# Design review: a nanobody for a DUF493 domain protein

The target is a DUF493 domain-containing protein from Bacteroidota.

Target sequence: MEDLEALLGRLREKLSEQSWPDVYFFKFIVPTDNEKIGMIYAMFDDSADIQMHESKSNKYTSVSIKTVMIDVESILDIYRKASKIEGIISL

Starting nanobody, numbered sequentially along the chain: EVQLVESGGGLVQPGGSLRLSCVGSGRLTFVSYMGWYRQAPGQEPEFLARIAADGDTTYADSVKGRFTISRDLAKSTVYLQMDYLKPEDTAVYYCNAQFGLVGYDAWGQGTQVTVSS

In silico complex, binder last:
Amino acid sequence: MEDLEALLGRLREKLSEQSWPDVYFFKFIVPTDNEKIGMIYAMFDDSADIQMHESKSNKYTSVSIKTVMIDVESILDIYRKASKIEGIISL
Amino acid sequence: EVQLVESGGGLVQPGGSLRLSCVGSGRLTFVSYMGWYRQAPGQEPEFLARIAADGDTTYADSVKGRFTISRDLAKSTVYLQMDYLKPEDTAVYYCNAQFGLVGYDAWGQGTQVTVSS
């Protein structure tokens, strides 16, 4: 929990160097699992452009999301929600 | 800050094996790569092995076939299995985690491996 907020603090500093709203690209890697993939989809609305690819071994699924984000805090909130998904990696 | 702690180093005879562990503080949720490097006295640091977020591995030619990198995400741990060790493998071994999203690398303090009769 404390590790997450420290990393998000670093990300906040980096993202605050640009203007918002703007297009943001999320990328997540999860163990291939329909429930986990569904949890990722639930974080975004229909306007988001979402692409998925399974790894060669089919053990992992890469989910890439292109969407407009209104501000830095909304981006950080997505990463907070994502962190609750077991085995997720945010890139 | 994410902390990395290496363990499993020590003294081993030529031909022996060691397994190094690297435990990260908390979940490694933002880590794009985990890897191992080594440095012998008077030498430049040497890349050994790396595992990507999707599980893909890369090895230096000097250790390919003898060293194996693996991970256990539930334990926030990365391993380096070292087989058929030679005196030339004597060095301090370092764990590295790359947090690509934030442009940050974490490094362990290192663990000594000594291969000698």

Everything below, structures and binding effects alike, was computed rather than measured.

## CDR1 and CDR3 on the target's helices

The first variant was built on the starting design, which served as the parent, meaning the best design so far. It combined F to I at position 30, S to D at position 32, L to Y at position 101 and Y to Q at position 104. In the parent, the binder's F30 sat against the target's L4, L7, Y79 and S90, while S32 only grazed L91. L101 packed on L11, Y79 and L91 and made a backbone hydrogen bond to K14, and Y104 lay on R10. The variant was far inferior by the score, and the parent stayed. Its placement was too uncertain to read new contacts. Losing aromatic rings at 30 and 104 may have hurt, but the replacements cannot be separated.

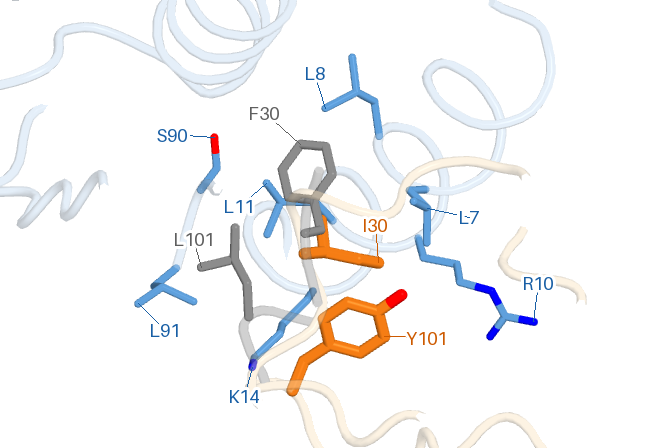
F30I and L101Y laid onto the parent's pose, with the old side chains gray, the new ones orange and target residues including L7, L11 and L91 blue. In every panel, a dashed line is a polar contact in that particular model; the text follows the consensus of the predictions, so the two can differ.

The next variant changed G to A at position 26, T to V at position 29, V to N at position 31 and V to I at position 102. The parent's G26 made a backbone hydrogen bond to target D3, and T29 paired backbone to backbone with S90. V31 lay at the edge of I89 and L91, and V102 packed on R10 and L11. This variant strongly underperformed in silico, so the same parent was kept. No dependable pose emerged. One possible factor is the polar N31 beside nonpolar target residues, though the other replacements may matter as much.

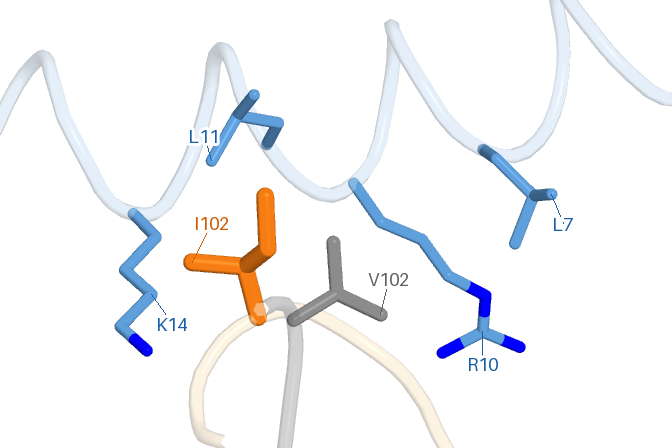
V102I laid onto the parent's pose, near target residues L7, R10, L11 and K14.

A further variant carried T to Q at position 29, A to S at position 53, F to N at position 99 and Y to T at position 104. Besides the T29 backbone pairing with S90, the affected contacts were A53 on the target's I89 and L91, F99 on L7, and Y104 on R10. The combination was computed to be highly unfavorable, and the parent did not change. The model could not settle on a binding pose. Replacing F99 with polar asparagine probably suits L7 poorly, but its share of the loss is unknown.

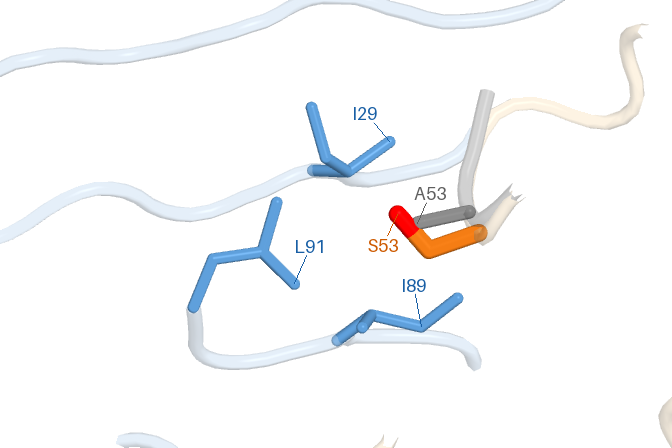
A53S laid onto the parent's pose, with target residues I29, I89 and L91.

## The CDR1 loop

One variant made a single replacement, S to D at position 32, where the parent's serine only just reached the target's L91. It was predicted to bind about as well as the parent, which was retained. D32 packed more fully on L91 than serine had. A charged side chain gains little from a leucine, which may be why the added contact brought no predicted benefit.

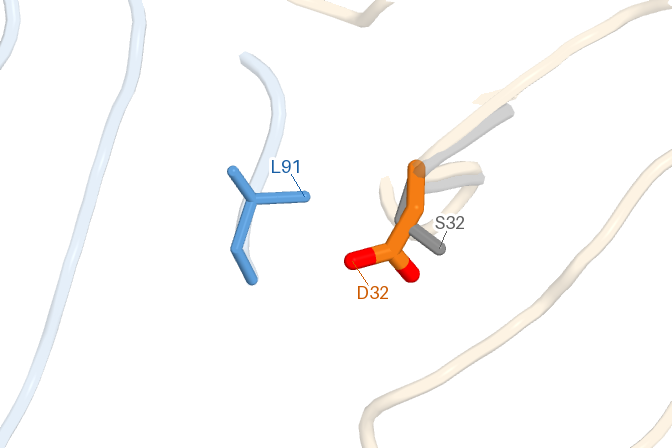
S32D beside target residue L91.

Another variant joined F to Y at position 30, V to A at position 31, S to R at position 32 and G to N at position 100. F30 was the parent's main aromatic contact with L4, L7, Y79 and S90 of the target. V31 and S32 were peripheral, near I89 and L91, and G100 lay just within reach of K14. Predicted binding was greatly diminished, leaving the parent in place. The new contacts could not be resolved with confidence. Tyrosine keeps the ring at 30 but adds a polar hydroxyl to a largely nonpolar site, a plausible but unproven part of the loss.

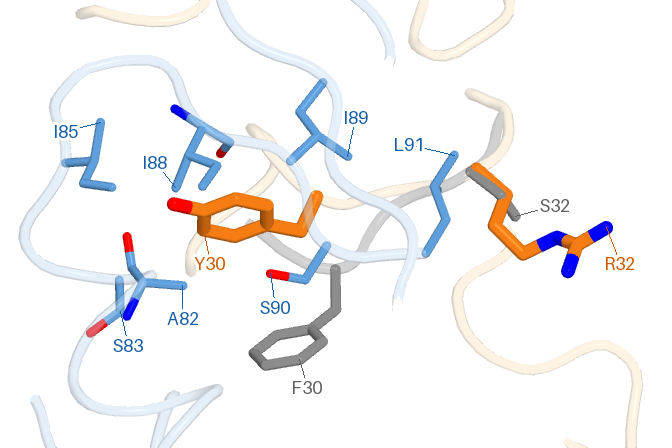
F30Y and S32R laid onto the parent's pose, with target residues including S83, I89, S90 and L91.

The following variant held G to S at position 26, F to L at position 30, F to L at position 99 and L to D at position 101. These positions supplied the backbone hydrogen bond to target D3, the aromatic packing on L4, L7, Y79 and S90, the F99 contact with L7, and the L101 packing on L11, Y79 and L91. By the score it was much inferior, and the parent carried on. Again, no trustworthy pose was available. Aspartate at 101 would put a charge near nonpolar L11 and L91, a likely penalty, although both aromatic residues were lost as well.

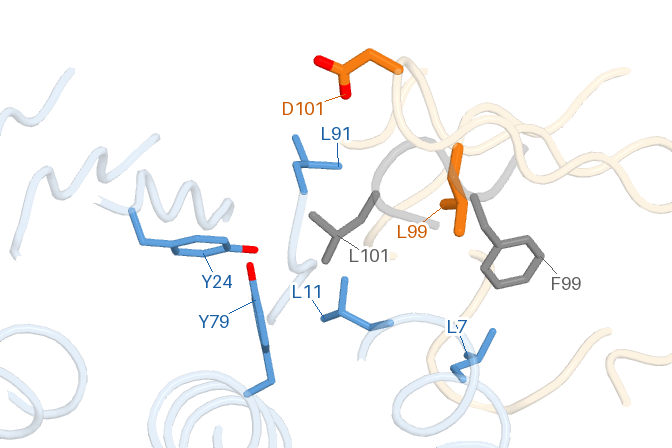
F99L and L101D laid onto the parent's pose, with target residues L7, L11, Y24, Y79 and L91.

Position 27 was then changed alone, R to N. The parent's R27 side chain hydrogen-bonded to the backbone of the target's S83 and I85. The replacement was neutral in silico, and the parent was not replaced. N27 gave up those hydrogen bonds and packed on D3 instead. Elsewhere, F30 gained contact with L8, while L73 reached Y60 as R71 lost its hydrogen bond there. The arginine's hydrogen bonds may therefore contribute little net binding.

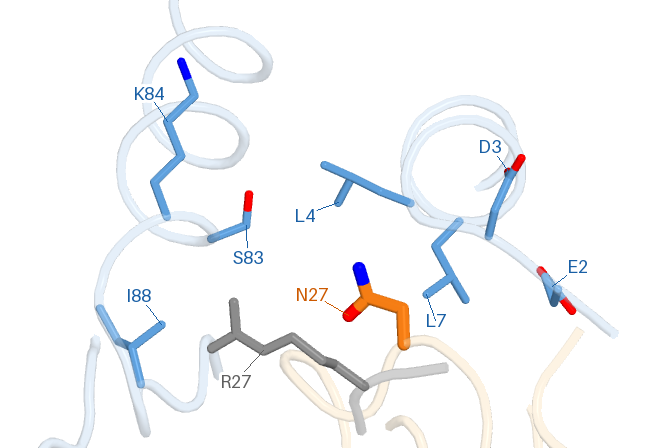
R27N, with target residues including D3, L4, L7 and S83.

The next variant combined T to Y at position 29, F to W at position 30, T to D at position 58 and G to D at position 103. T29 paired backbone to backbone with target S90, and F30 packed on L4, L7, Y79 and S90. Neither T58 nor G103 had a steady target contact. The variant outperformed the parent in silico and became the new parent, with all of these replacements carried forward. Y29 kept the backbone pairing and added packing on L4 and S83. W30 extended to L8 and L11, and D103 formed a salt bridge with K14. The larger aromatic surface and the new charge pairing are reasonable explanations, but the gain belongs to the set. D58 still touched nothing steadily, so its role is unclear.

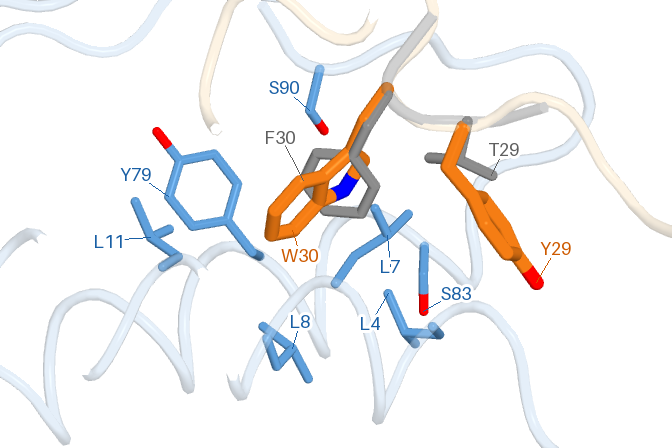
T29Y and F30W, with target residues L4, L7, L8, L11, Y79, S83 and S90.

On that parent, R to Y at position 27 was tried alone. The arginine side chain again hydrogen-bonded to the backbone of the target's S83 and I85. The replacement was predicted to boost binding, and it joined the parent. Y27 packed on D3, L4 and L7 and made a backbone hydrogen bond to D3. E1 gained a backbone hydrogen bond to D3 too, while V2, S25 and Y29 each lost a contact. An aromatic ring probably suits the nonpolar L4 and L7 better than a charged arginine does.

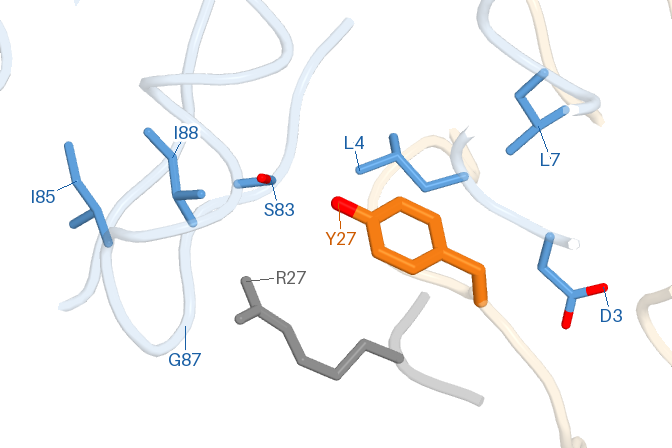
R27Y, with target residues including D3, L4, L7, S83 and I85.

## CDR1 together with CDR3

A variant of this parent brought together G to N at position 26, S to D at position 32, F to L at position 99 and V to I at position 102. G26 and S32 were marginal, near target D3 and L91, whereas F99 packed on L7 and V102 on R10 and L11. The result was inferior by the score, and the parent stood. N26 packed on M1, D32 remained marginal, I102 kept its contacts and L99 hardly met L7. The backbone hydrogen bonds from E1 and Y27 to D3 also disappeared. Leucine's smaller, non-aromatic side chain may explain the weaker L7 contact, but not necessarily the whole loss.

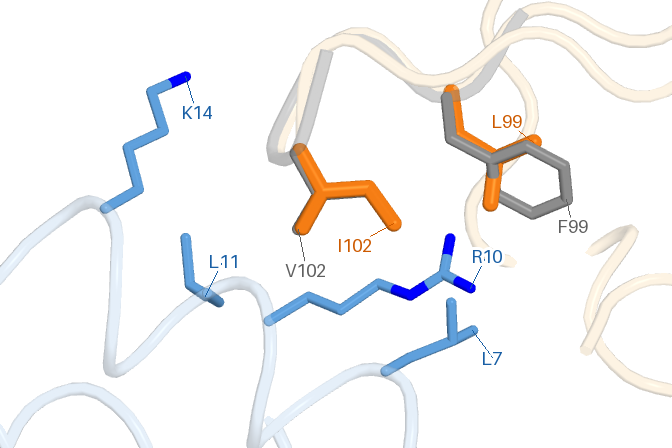
F99L and V102I, with target residues L7, R10, L11 and K14.

Another variant contained G to A at position 26, Y to R at position 29, S to Y at position 32 and Y to F at position 104. In the parent, G26 skirted target D3, Y29 packed on G87 and paired with the S90 backbone, S32 brushed L91, and Y104 lay on R10. Predicted binding diminished, and the parent was unchanged. R29 kept the backbone pairing and its side chain hydrogen-bonded to the backbone of S83 and I85. Y32 packed on L91, and F104 still covered R10. Y27 lost its backbone hydrogen bond to D3, and L73 lost Y60. Those losses may have outweighed the new contacts, though no single replacement can be blamed.

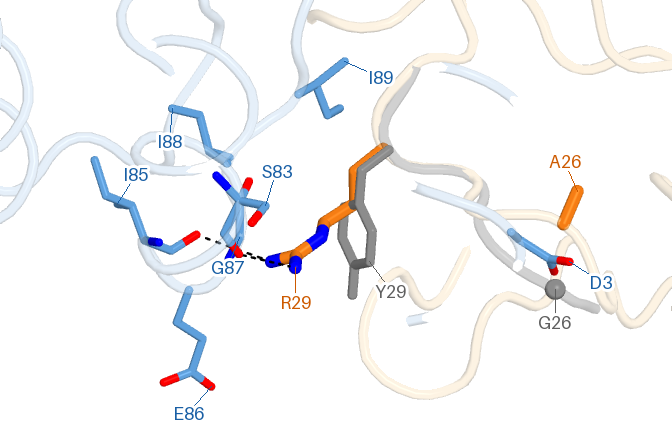
G26A and Y29R, with target residues including D3, S83, I85 and G87.

S to F at position 32 was next tested by itself, replacing a serine at the fringe of the target's L91. It was computed to be strongly unfavorable, so serine was retained. F32 did pack on L91, but the Y27 backbone hydrogen bond to D3 and the D103 salt bridge with K14 were both lost. The bulky ring may have disturbed the rest of the interface for a small local gain.

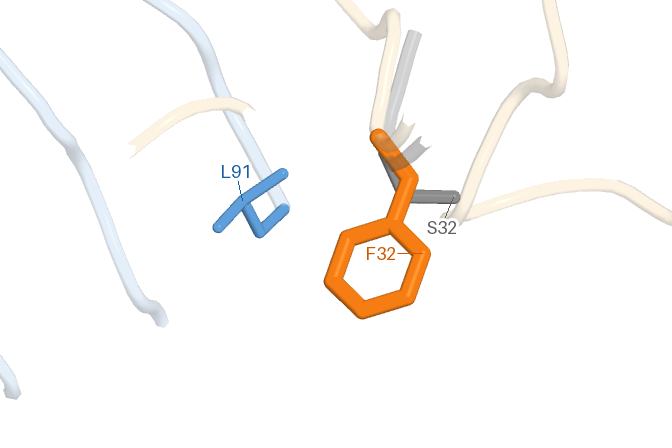
S32F beside target residue L91.

## The aromatic cluster and its neighbors

The next variant paired Y to N at position 29 and W to Y at position 30 with V to W at position 31 and V to D at position 102. The parent's Y29 packed on target G87 and paired with the S90 backbone. W30 covered L4, L7, L8, L11, Y79 and S90, V31 sat near I89 and L91, and V102 packed on R10 and L11. It fell far short of the parent in silico, and nothing was carried forward. The pose was not reliable enough to assign contacts. Less nonpolar aromatic surface at 30 is a likely contributor, but the other changes obscure its weight.

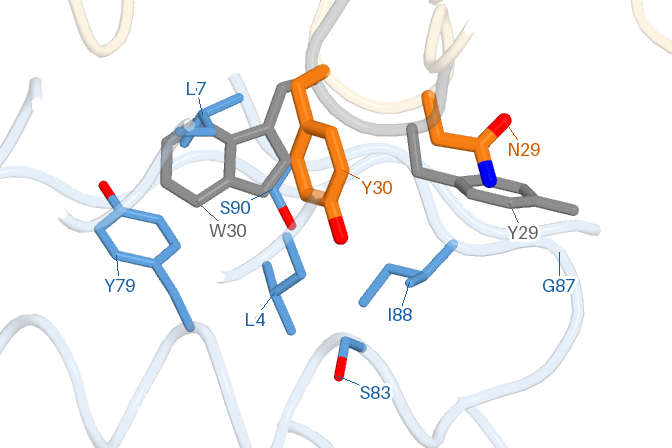
Y29N and W30Y, with target residues including L4, L7, Y79, G87 and S90.

Y to D at position 27 was also tried with A to N at position 53, F to L at position 99 and Y to W at position 104. The parent's Y27 packed on the target's D3, L4 and L7 and made a backbone hydrogen bond to D3. A53 touched I89 and L91, F99 touched L7, and Y104 covered R10. The score placed this variant far below the parent, which remained. Its binding mode was left unresolved. Aspartate at 27 would set a negative charge near negatively charged D3, a plausible source of repulsion within a combined loss.

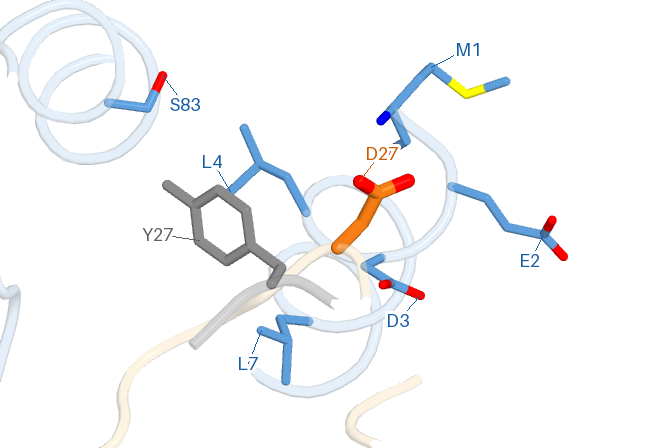
Y27D laid onto the parent's pose, with target residues including D3, L4, L7 and S83.

A variant with Y to R at position 27, Y to F at position 29, W to F at position 30 and V to I at position 102 altered the same CDR1 cluster. It touched the Y27 contacts with target D3, L4 and L7, the Y29 contacts with G87 and S90, the broad W30 packing, and V102 on R10 and L11. It was predicted to bind much less well, and the parent was kept. F29 gained wide packing, including L4, Y79 and I88, and I102 kept its contacts. However, F30 lost L4 and L11, R27 returned to the backbone of S83 and I85, and the backbone hydrogen bonds to D3 vanished. The smaller ring at 30 and the charge at 27 may both have cost binding.

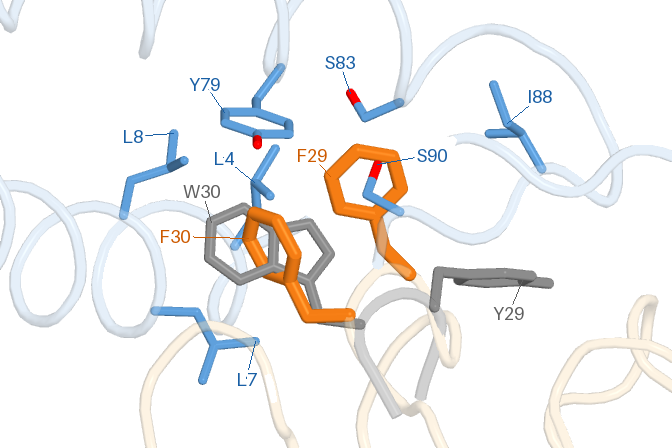
Y29F and W30F, with target residues L4, L7, L8, Y79, S83, I88 and S90.

Y to R at position 27 and W to F at position 30 also appeared with Y to T at position 29 and G to P at position 100. The parent contacts at stake were those of Y27, Y29 and W30, plus G100's faint approach to target K14. This variant was inferior by the score, so the parent held. R27 hydrogen-bonded to the backbone of S83, T29 kept the S90 pairing and packed on S83, F30 lost L11, and P100 stayed marginal. The hydrogen bonds from E1 and Y27 to D3 were lost. Reduced aromatic surface is again a fair inference, with no single cause isolated.

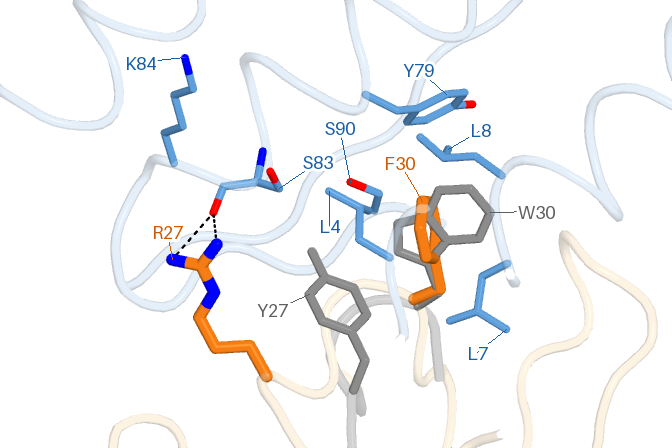
Y27R and W30F, with target residues including L4, L7, L8, S83 and S90.

## The complete interface

The best design overall is the parent that combines R27Y, T29Y, F30W, T58D and G103D. It is predicted to be far superior to the starting nanobody, with moderate confidence in its modelled interface.

Final nanobody sequence: EVQLVESGGGLVQPGGSLRLSCVGSGYLYWVSYMGWYRQAPGQEPEFLARIAADGDTDYADSVKGRFTISRDLAKSTVYLQMDYLKPEDTAVYYCNAQFGLVDYDAWGQGTQVTVSS

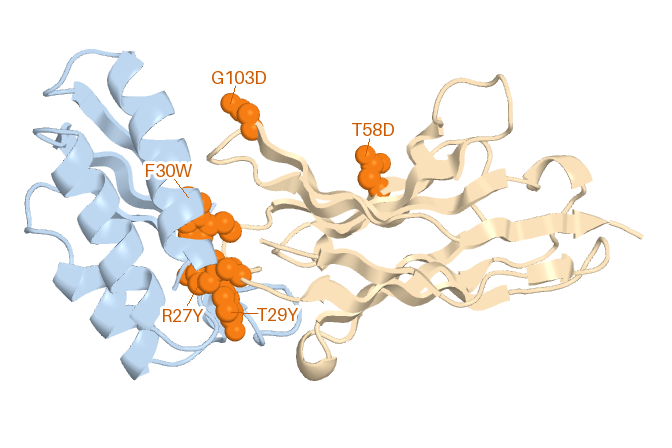
The whole final complex, with the target pale blue, the binder pale orange and the side chains that differ from the start shown as orange spheres.

## What this target wants from a binder

The predictions favor a broad aromatic surface from CDR1 on the target's helices. Position 30 is central: tryptophan covers L4, L7, L8, L11 and Y79, and every variant with a smaller side chain there scored worse, though always alongside other changes. Position 27 has the clearest evidence, because tyrosine beat arginine in a single replacement. Asparagine merely matched arginine, and aspartate appeared only in a losing combination. At position 29, tyrosine belongs to the best design, but its own contribution was never isolated.

Position 32 favors a small residue. Aspartate alone was neutral in the starting design, while phenylalanine alone was strongly unfavorable in the later one, despite packing on L91. More contact at one spot is therefore not a reliable goal if contacts elsewhere are lost.

In CDR3, the predictions support keeping F99 against L7, L101 among L11, Y79, S90 and L91, V102 on R10 and L11, and an aromatic residue at 104 over R10. Their replacements were tested only in combinations, so these are cautious preferences. An acidic residue at 103 is attractive because it can pair with K14, although its benefit was not separated either. A53 is best left small beside I89 and L91, on similarly limited evidence.

What to avoid is polar or charged side chains facing the leucines, bulk at position 32, and changes that cost the backbone hydrogen bonds to D3. A sound next step would be to test positions 29, 30, 58 and 103 one at a time.